# Minibinder mutations against a Lasiodiplodia AA1-like protein

The target was an AA1-like domain-containing protein from Lasiodiplodia.

Target sequence: MHTTSFLTFFGLAVGTLAAPAPQIPADQASDNILPMEVYNLWWTTKNAIHFFVMDRNTNTTATCEAADVQAQQRYDCDTNARFFFNDDNSVLDIEWTWGKDITGSGTVETPLEIWTCVNATAQFEAGCLAGPLDVPFKIVS

Starting binder: RNYSREFLQALDLLLYLLKQIKKKYSSKEERKKALEEVLEAFSDFLKKQLSEEDIEELFERVREIFESQ

Computed backbone of the complex, before any changes:
Amino acid sequence: MHTTSFLTFFGLAVGTLAAPAPQIPADQASDNILPMEVYNLWWTTKNAIHFFVMDRNTNTTATCEAADVQAQQRYDCDTNARFFFNDDNSVLDIEWTWGKDITGSGTVETPLEIWTCVNATAQFEAGCLAGPLDVPFKIVS
Amino acid sequence: RNYSREFLQALDLLLYLLKQIKKKYSSKEERKKALEEVLEAFSDFLKKQLSEEDIEELFERVREIFESQ
Repeated sequence: MHTTSFLTFFGLAVGTLAAPAPQIPADQASDNILPMEVYNLWWTTKNAIHFFVMDRNTNTTATCEAADVQAQQRYDCDTNARFFFNDDNSVLDIEWTWGKDITGSGTVETPLEIWTCVNATAQFEAGCLAGPLDVPFKIVS
Repeated sequence: RNYSREFLQALDLLLYLLKQIKKKYSSKEERKKALEEVLEAFSDFLKKQLSEEDIEELFERVREIFESQ
């Protein structure tokens, strides 16, 4: 699973938006955090990645992407979330921050059998897609 | 209309792809050709989540959105 797509990472929402971060409702206990959902996980032959993370707790969706994903490298999504893959790209780690100081995290396995591969087009390089995946989540700070 | 979660997620994917096509191509003719090629290329993934009837409706909605721009 490698290689660059024609996606641009300049002008990501993190750098262009001043929207307030969503808050966890005050009546949710930390052990009552709903799983996050990763969907449309798209990994190209030039090692570009794109996916969505939906926070079921606040009904908020982040768009996550990177042009050339490196194992163990953290990447910021357009809002709230960060992600990385482990050494062999078999586990996706998601971190989500609500407001300034509440952070949760979770992991999900990405084994080879979940992927459906798509041939290259004139516009997009070849790649594979997976999801939706549930990401069990817990507060870590 | 009450669209399923799977339908709305598929729409998210296709709208993202449309954005990328529009960034790459400026002519409507090139954009339309690119759209149809992408719809065909991604259909195997979408068939794992949606019925053929839902895929037909999804593609028609995407074409309508694309042509309105």

All structures and outcomes below were computed predictions, not laboratory measurements.

## 1. Tyr25Phe

Tyr25Phe was predicted to impair binding, so the starting design remained the running best. In the binder loop after helix 1, either ring lay against target Gln123. Nearby, binder Lys24 moved its hydrogen bond from the backbone of target Ala122 to that of Gln123. The missing hydroxyl had made no hydrogen bond to the target, so the contacts offered no clear explanation.

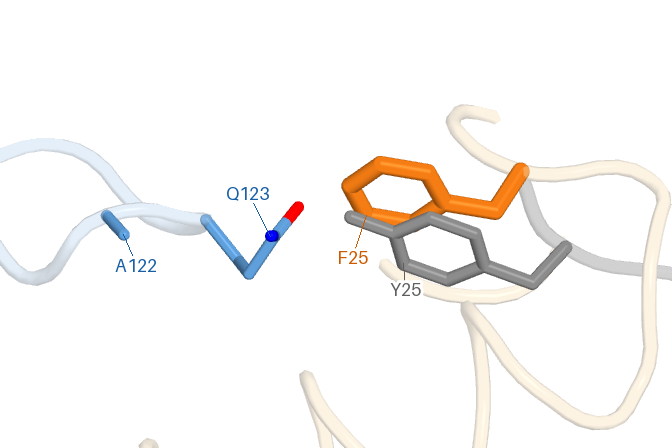
Binder Tyr25Phe beside target Ala122 and Gln123, with the old side chain gray, the new one orange and target residues blue. Here and below, any dashes link polar atoms that lie close in one sampled model; the description keeps to bonds found in a majority of the models.

## 2. Ser68Glu

Predicted affinity decreased with Ser68Glu, and it was dropped. Neither side chain at this position in binder helix 3 engaged the target. Hydrogen bonds rearranged around target residues 121–123, and binder Gln20 left target Phe124, but the link to the mutation was unclear.

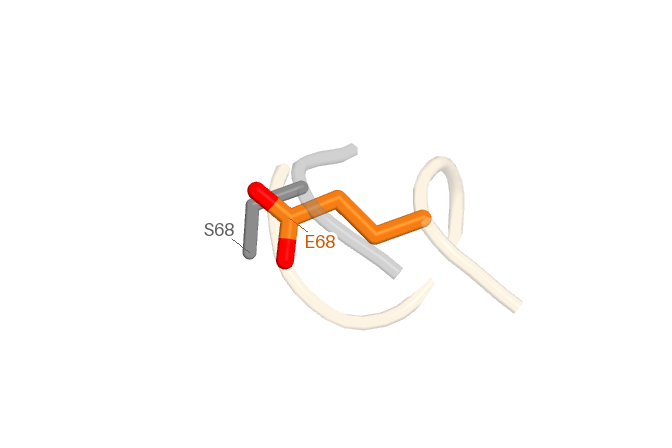
Binder Ser68Glu, with no target residue close enough to draw.

## 3. Tyr25Ser

Tyr25Ser was expected to hurt and was not kept. The short serine gave up the tyrosine's contact with target Gln123, and binder Lys24 lost its hydrogen bond to the backbone of target Ala122. A hydroxyl without the ring's reach was apparently a poor substitute.

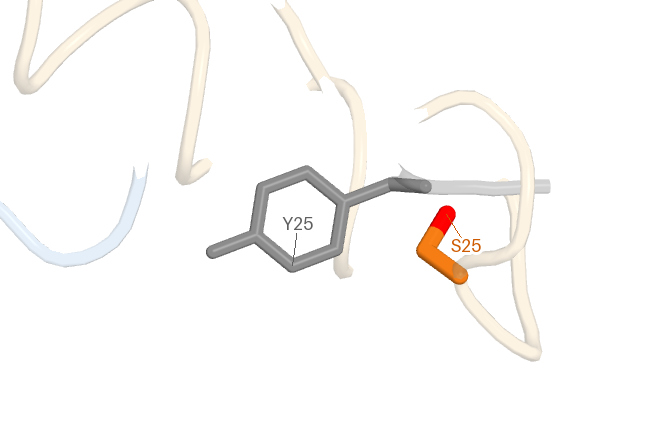
Binder Tyr25Ser, with the old binder laid onto the new pose and no target residue near enough to show.

## 4. Phe42Leu

Phe42Leu caused a large decrease in predicted affinity and was rejected. From binder helix 2, the phenylalanine had rested against target Trp42, Val118 and Leu129, a hydrophobic patch on the strands. Leucine only grazed Leu129, and binder Gln20, Ile21 and Tyr25 lost their contacts with the target loop carrying Gln123 and Phe124. The broad ring probably filled space that leucine could not, helping to seat the neighboring interface.

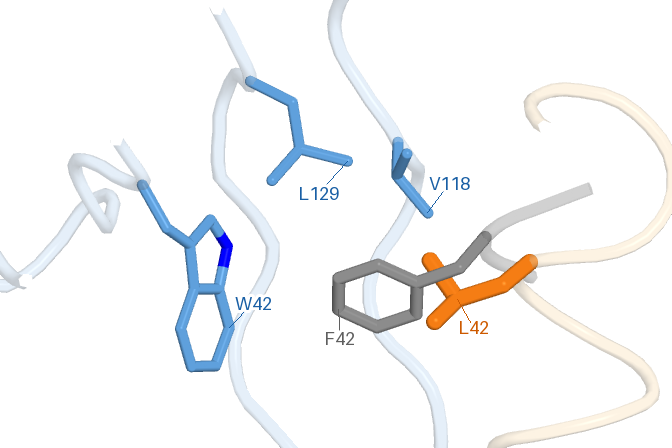
Binder Phe42Leu with target Trp42, Val118 and Leu129.

## 5. Phe45Ile

Phe45Ile was predicted to improve binding and became the running best. One turn further along binder helix 2, isoleucine kept the contacts with target Thr116 and Leu129 and traded Ala130 for Val118. Binder Tyr25 gained hydrogen bonds to the side chain and backbone of target Gln123, although binder Phe42 lost touch with target Leu129. The compact, branched side chain may have fitted these strands better than a ring.

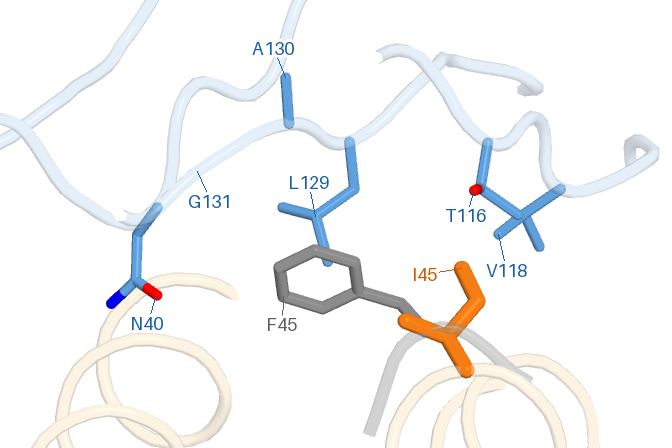
Binder Phe45Ile among target Asn40, Thr116, Val118, Leu129, Ala130 and Gly131.

## 6. Leu17Phe

Leu17Phe left predicted affinity about the same, and the Phe45Ile design stayed the running best. In binder helix 1, leucine had touched both target Trp42 and Phe124, while phenylalanine touched only Trp42. This aromatic site seemed to tolerate a larger hydrophobic residue without rewarding it.

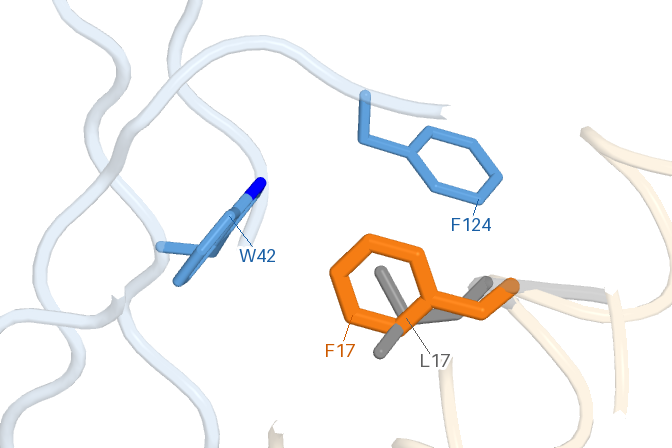
Binder Leu17Phe with target Trp42 and Phe124.

## 7. Tyr25Phe, Ala41Met and Ile55Val

Together, Tyr25Phe, Ala41Met and Ile55Val were expected to make little difference, and none was adopted. Alanine in binder helix 2 had only brushed target Val118 and Thr121, whereas the long, flexible methionine lay against both and reached Trp42 and Phe124. However, binder Leu17 lost target Trp42, binder Phe42 lost target Val118, and Phe25 could not keep the tyrosine's hydrogen bonds to target Gln123. Position 55 in binder helix 3 stayed off the interface. Gains and losses may have canceled.

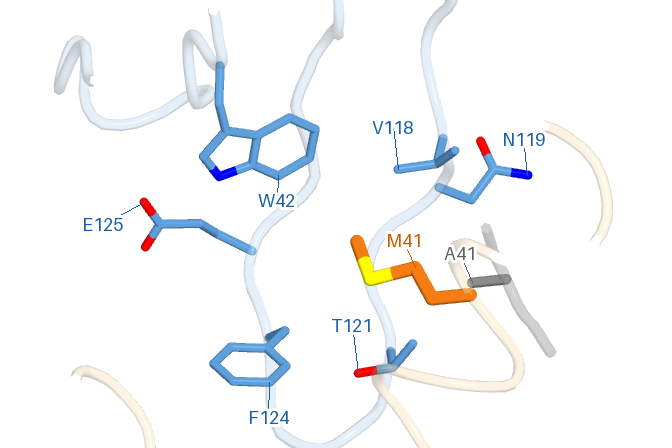
Binder Ala41Met with target Trp42, Val118, Asn119, Thr121, Phe124 and Glu125.

## 8. Leu17Tyr, Tyr25Leu and Phe42Tyr

The mutant carrying Leu17Tyr, Tyr25Leu and Phe42Tyr had lower predicted affinity and was set aside. Binder Tyr17 hydrogen-bonded to target Trp42 and still touched Phe124, and binder Tyr42 retained target Trp42 and Val118. Binder Leu25 met target Gln123 without hydrogen bonding. Placing hydroxyls in a hydrophobic patch may have carried a desolvation cost, but no single mutation could be blamed.

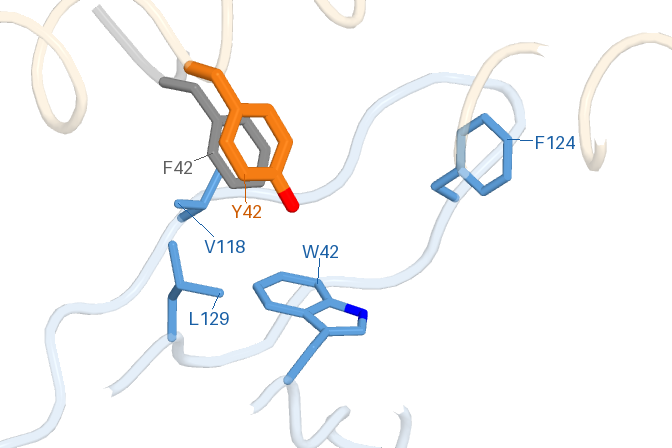
Binder Phe42Tyr with target Trp42, Val118, Phe124 and Leu129.

## 9. Leu17Lys, Ala41Val and Phe42Ile

Leu17Lys, Ala41Val and Phe42Ile were jointly predicted to impair binding severely and were discarded. Binder Lys17 and Ile42 touched target Phe124, but both positions lost target Trp42. Binder Val41 did meet target Val118 and Phe124. A charge beside aromatic residues and the loss of the ring at binder position 42 were both plausible causes, the latter echoing Phe42Leu.

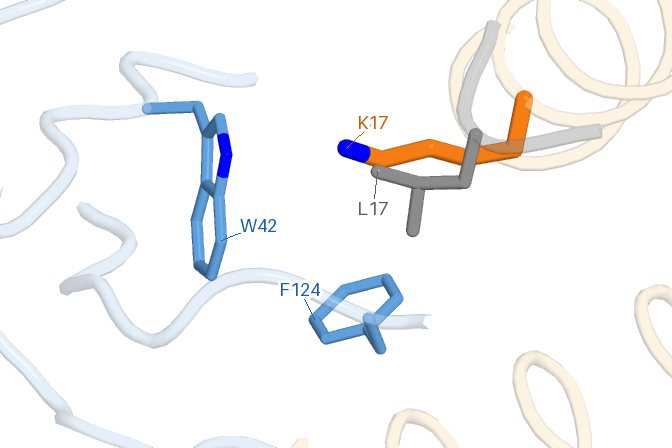
Binder Leu17Lys with target Trp42 and Phe124.

## 10. Glu37Ala, Val38Ala and Ala41Met

Predicted affinity fell sharply with Glu37Ala, Val38Ala and Ala41Met, all in binder helix 2, so the running best was unchanged. The pose shifted, and binder position 37 lost its hydrogen bonds to target Thr121 and the Gln123 backbone. Binder Ala38 still touched target Phe124, and Met41 reached the same residues as in mutant 7. Since that mutant had tolerated methionine, the alanines were the likelier cause, perhaps by leaving the target loop poorly supported.

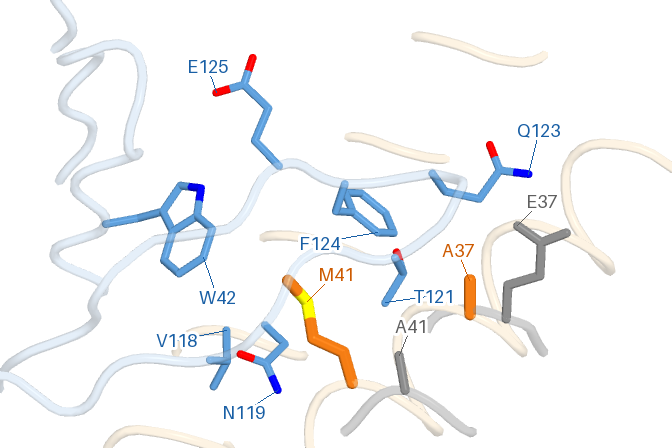
Binder Ala41Met and Glu37Ala near target Trp42, Val118, Thr121, Gln123 and Phe124, with the old binder laid onto the new pose.

## 11. Ile21Thr, Glu37Leu and Gln49Asn

The combination of Ile21Thr, Glu37Leu and Gln49Asn was expected to hurt greatly and went no further. In binder helix 1, the smaller, polar Thr21 lost target Phe124 and only skimmed Gln123. Binder Leu37 touched target Gln123 but had no polar group for the loop. At position 49 in binder helix 2, asparagine gave up faint contacts with target Gly131 and Pro132. Poorer cover of the Phe124 loop was a reasonable explanation, though the effects were not separated.

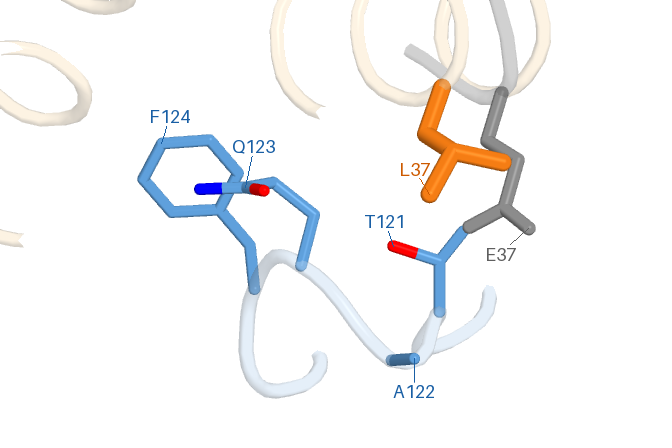
Binder Glu37Leu with target Thr121, Ala122, Gln123 and Phe124.

## 12. Leu17Ala

Leu17Ala was predicted to impair binding heavily and was rejected. Leucine had bridged target Trp42 and Phe124, and with alanine the binder could not be placed reliably. Given that phenylalanine was tolerated, the site appeared to need more hydrophobic bulk than a methyl group supplies.

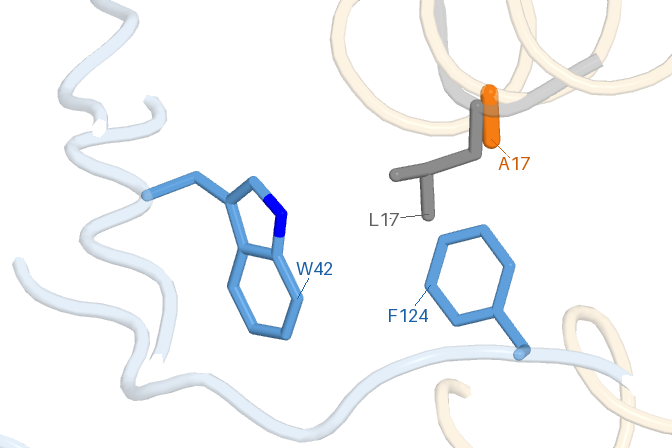
Binder Leu17Ala with target Trp42 and Phe124, with the mutant laid onto the earlier design's pose.

## 13. Glu37Asp

With Glu37Asp, predicted affinity was essentially unchanged, and glutamate was retained. The shorter binder aspartate stayed against target Thr121 and Gln123 but no longer hydrogen-bonded to them. Those bonds therefore seemed dispensable, and their loss alone was unlikely to explain mutants 10 and 11.

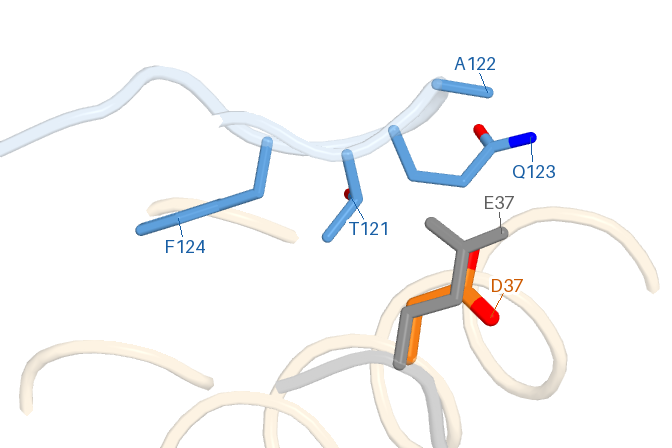
Binder Glu37Asp with target Thr121, Ala122, Gln123 and Phe124.

## 14. Tyr16Ser

A steep drop in predicted affinity followed Tyr16Ser, which was not carried forward. The tyrosine in binder helix 1 had leaned on His50 in a target strand, and the serine mutant had no dependable binding mode. The ring was probably an anchor that a small polar residue could not replace.

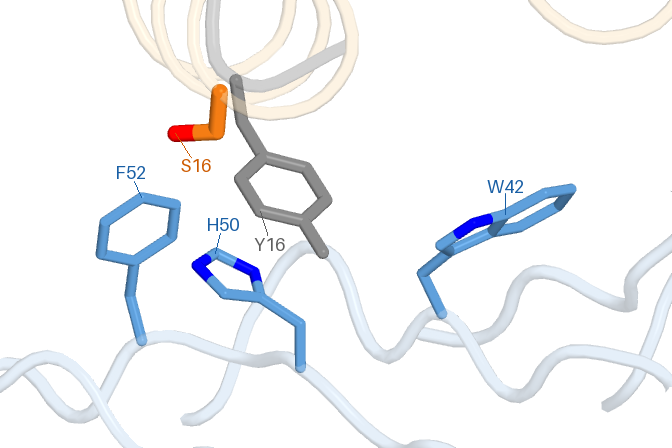
Binder Tyr16Ser with target Trp42, His50 and Phe52, with the mutant laid onto the earlier design's pose.

## 15. Leu17Phe, Lys24Arg and Ala41Met

Predicted affinity increased with Leu17Phe, Lys24Arg and Ala41Met, and this mutant, which still carried Ile45, became the running best. Lysine at the end of binder helix 1 had scarcely reached target Gln123. Arginine, with its broad guanidinium group, hydrogen-bonded to that residue's backbone, lay against target Phe124 and formed a salt bridge with Glu125. Binder Phe17 spanned target Trp42 and Phe124, binder Met41 covered target Val118 and Thr121, and binder Phe42 exchanged target Val118 for Leu129. Arginine was a plausible contributor, but it was not tested alone, so the gain belonged to the combination.

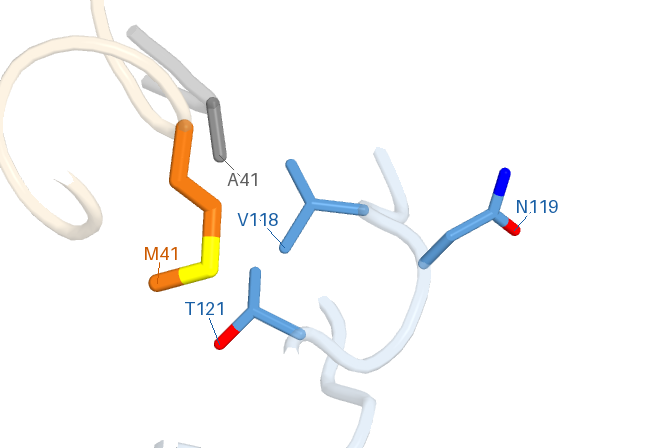
Binder Ala41Met with target Val118, Asn119 and Thr121.

## 16. Lys28Tyr

Lys28Tyr was expected to hurt and was left out. Neither residue made lasting contact with the target from the start of binder helix 2, so the interface did not account for the result.

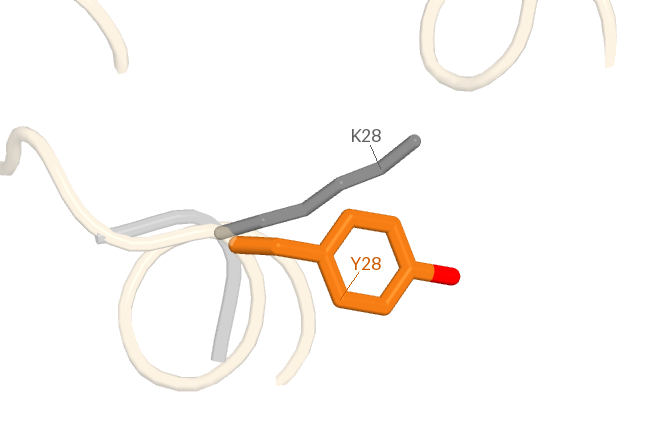
Binder Lys28Tyr, with no target residue within drawing range.

## 17. Tyr25Phe

On this background, Tyr25Phe was predicted to leave binding much as it was, and tyrosine stayed. The binder ring still lay against target Gln123, though its hydrogen bonds and the contact from binder Ala34 disappeared. Since the same mutation had lowered predicted affinity in the starting design, its effect seemed to depend on the surrounding residues.

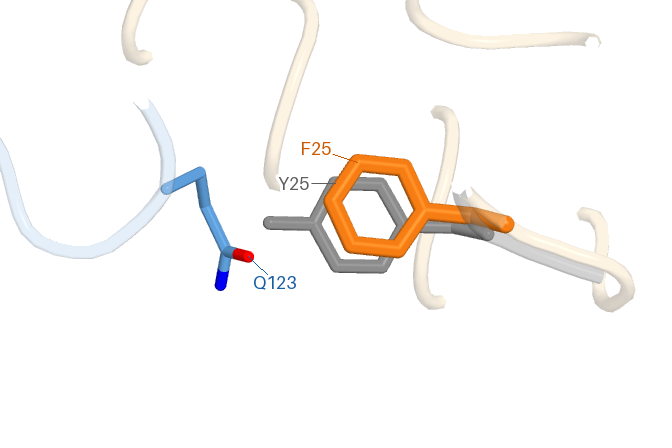
Binder Tyr25Phe with target Gln123.

## The final design

Mutant 15 was the best overall, combining Leu17Phe, Lys24Arg, Ala41Met and Phe45Ile. Its interface was modelled with confidence, and its predicted affinity was far higher than that of the starting design.

Final binder: RNYSREFLQALDLLLYFLKQIKKRYSSKEERKKALEEVLEMFSDILKKQLSEEDIEELFERVREIFESQ

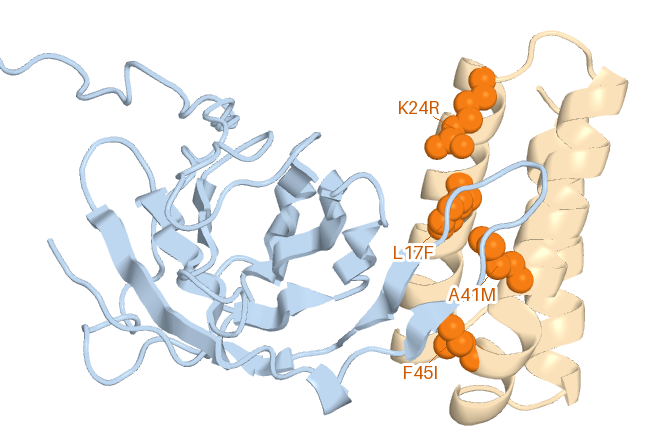
The final complex, with the target pale blue, the binder pale orange and side chains that differ from the start as orange spheres.

## What the predictions favored

The predictions favored hydrophobic cover over target Trp42, Val118, Phe124 and Leu129. On the binder, that meant leucine or phenylalanine at 17, phenylalanine at 42 and isoleucine rather than phenylalanine at 45, with Ile21 and Val38 against target Phe124. Binder Tyr16 appeared to be an important anchor at target His50. Binder Arg5, Gln9 and Asp12 kept polar contacts with target Glu37, Tyr39 and Asn40, but were never varied.

Along target residues 121–125, the favored binder offered tyrosine at 25, an acidic residue at 37, arginine at 24 and methionine at 41, the last two supported only in combination. Individual hydrogen bonds from binder positions 25 and 37 could be lost at little predicted cost.

The clearest things to avoid were shrinking binder Tyr16 or Leu17 to a small residue and replacing the ring of binder Phe42 with an aliphatic side chain. Serine at binder position 25 and the off-interface mutations Ser68Glu and Lys28Tyr were also disfavored. Mutants with polar residues at binder positions 17 or 21, or nonpolar ones at 37, fared poorly too, although each carried other changes.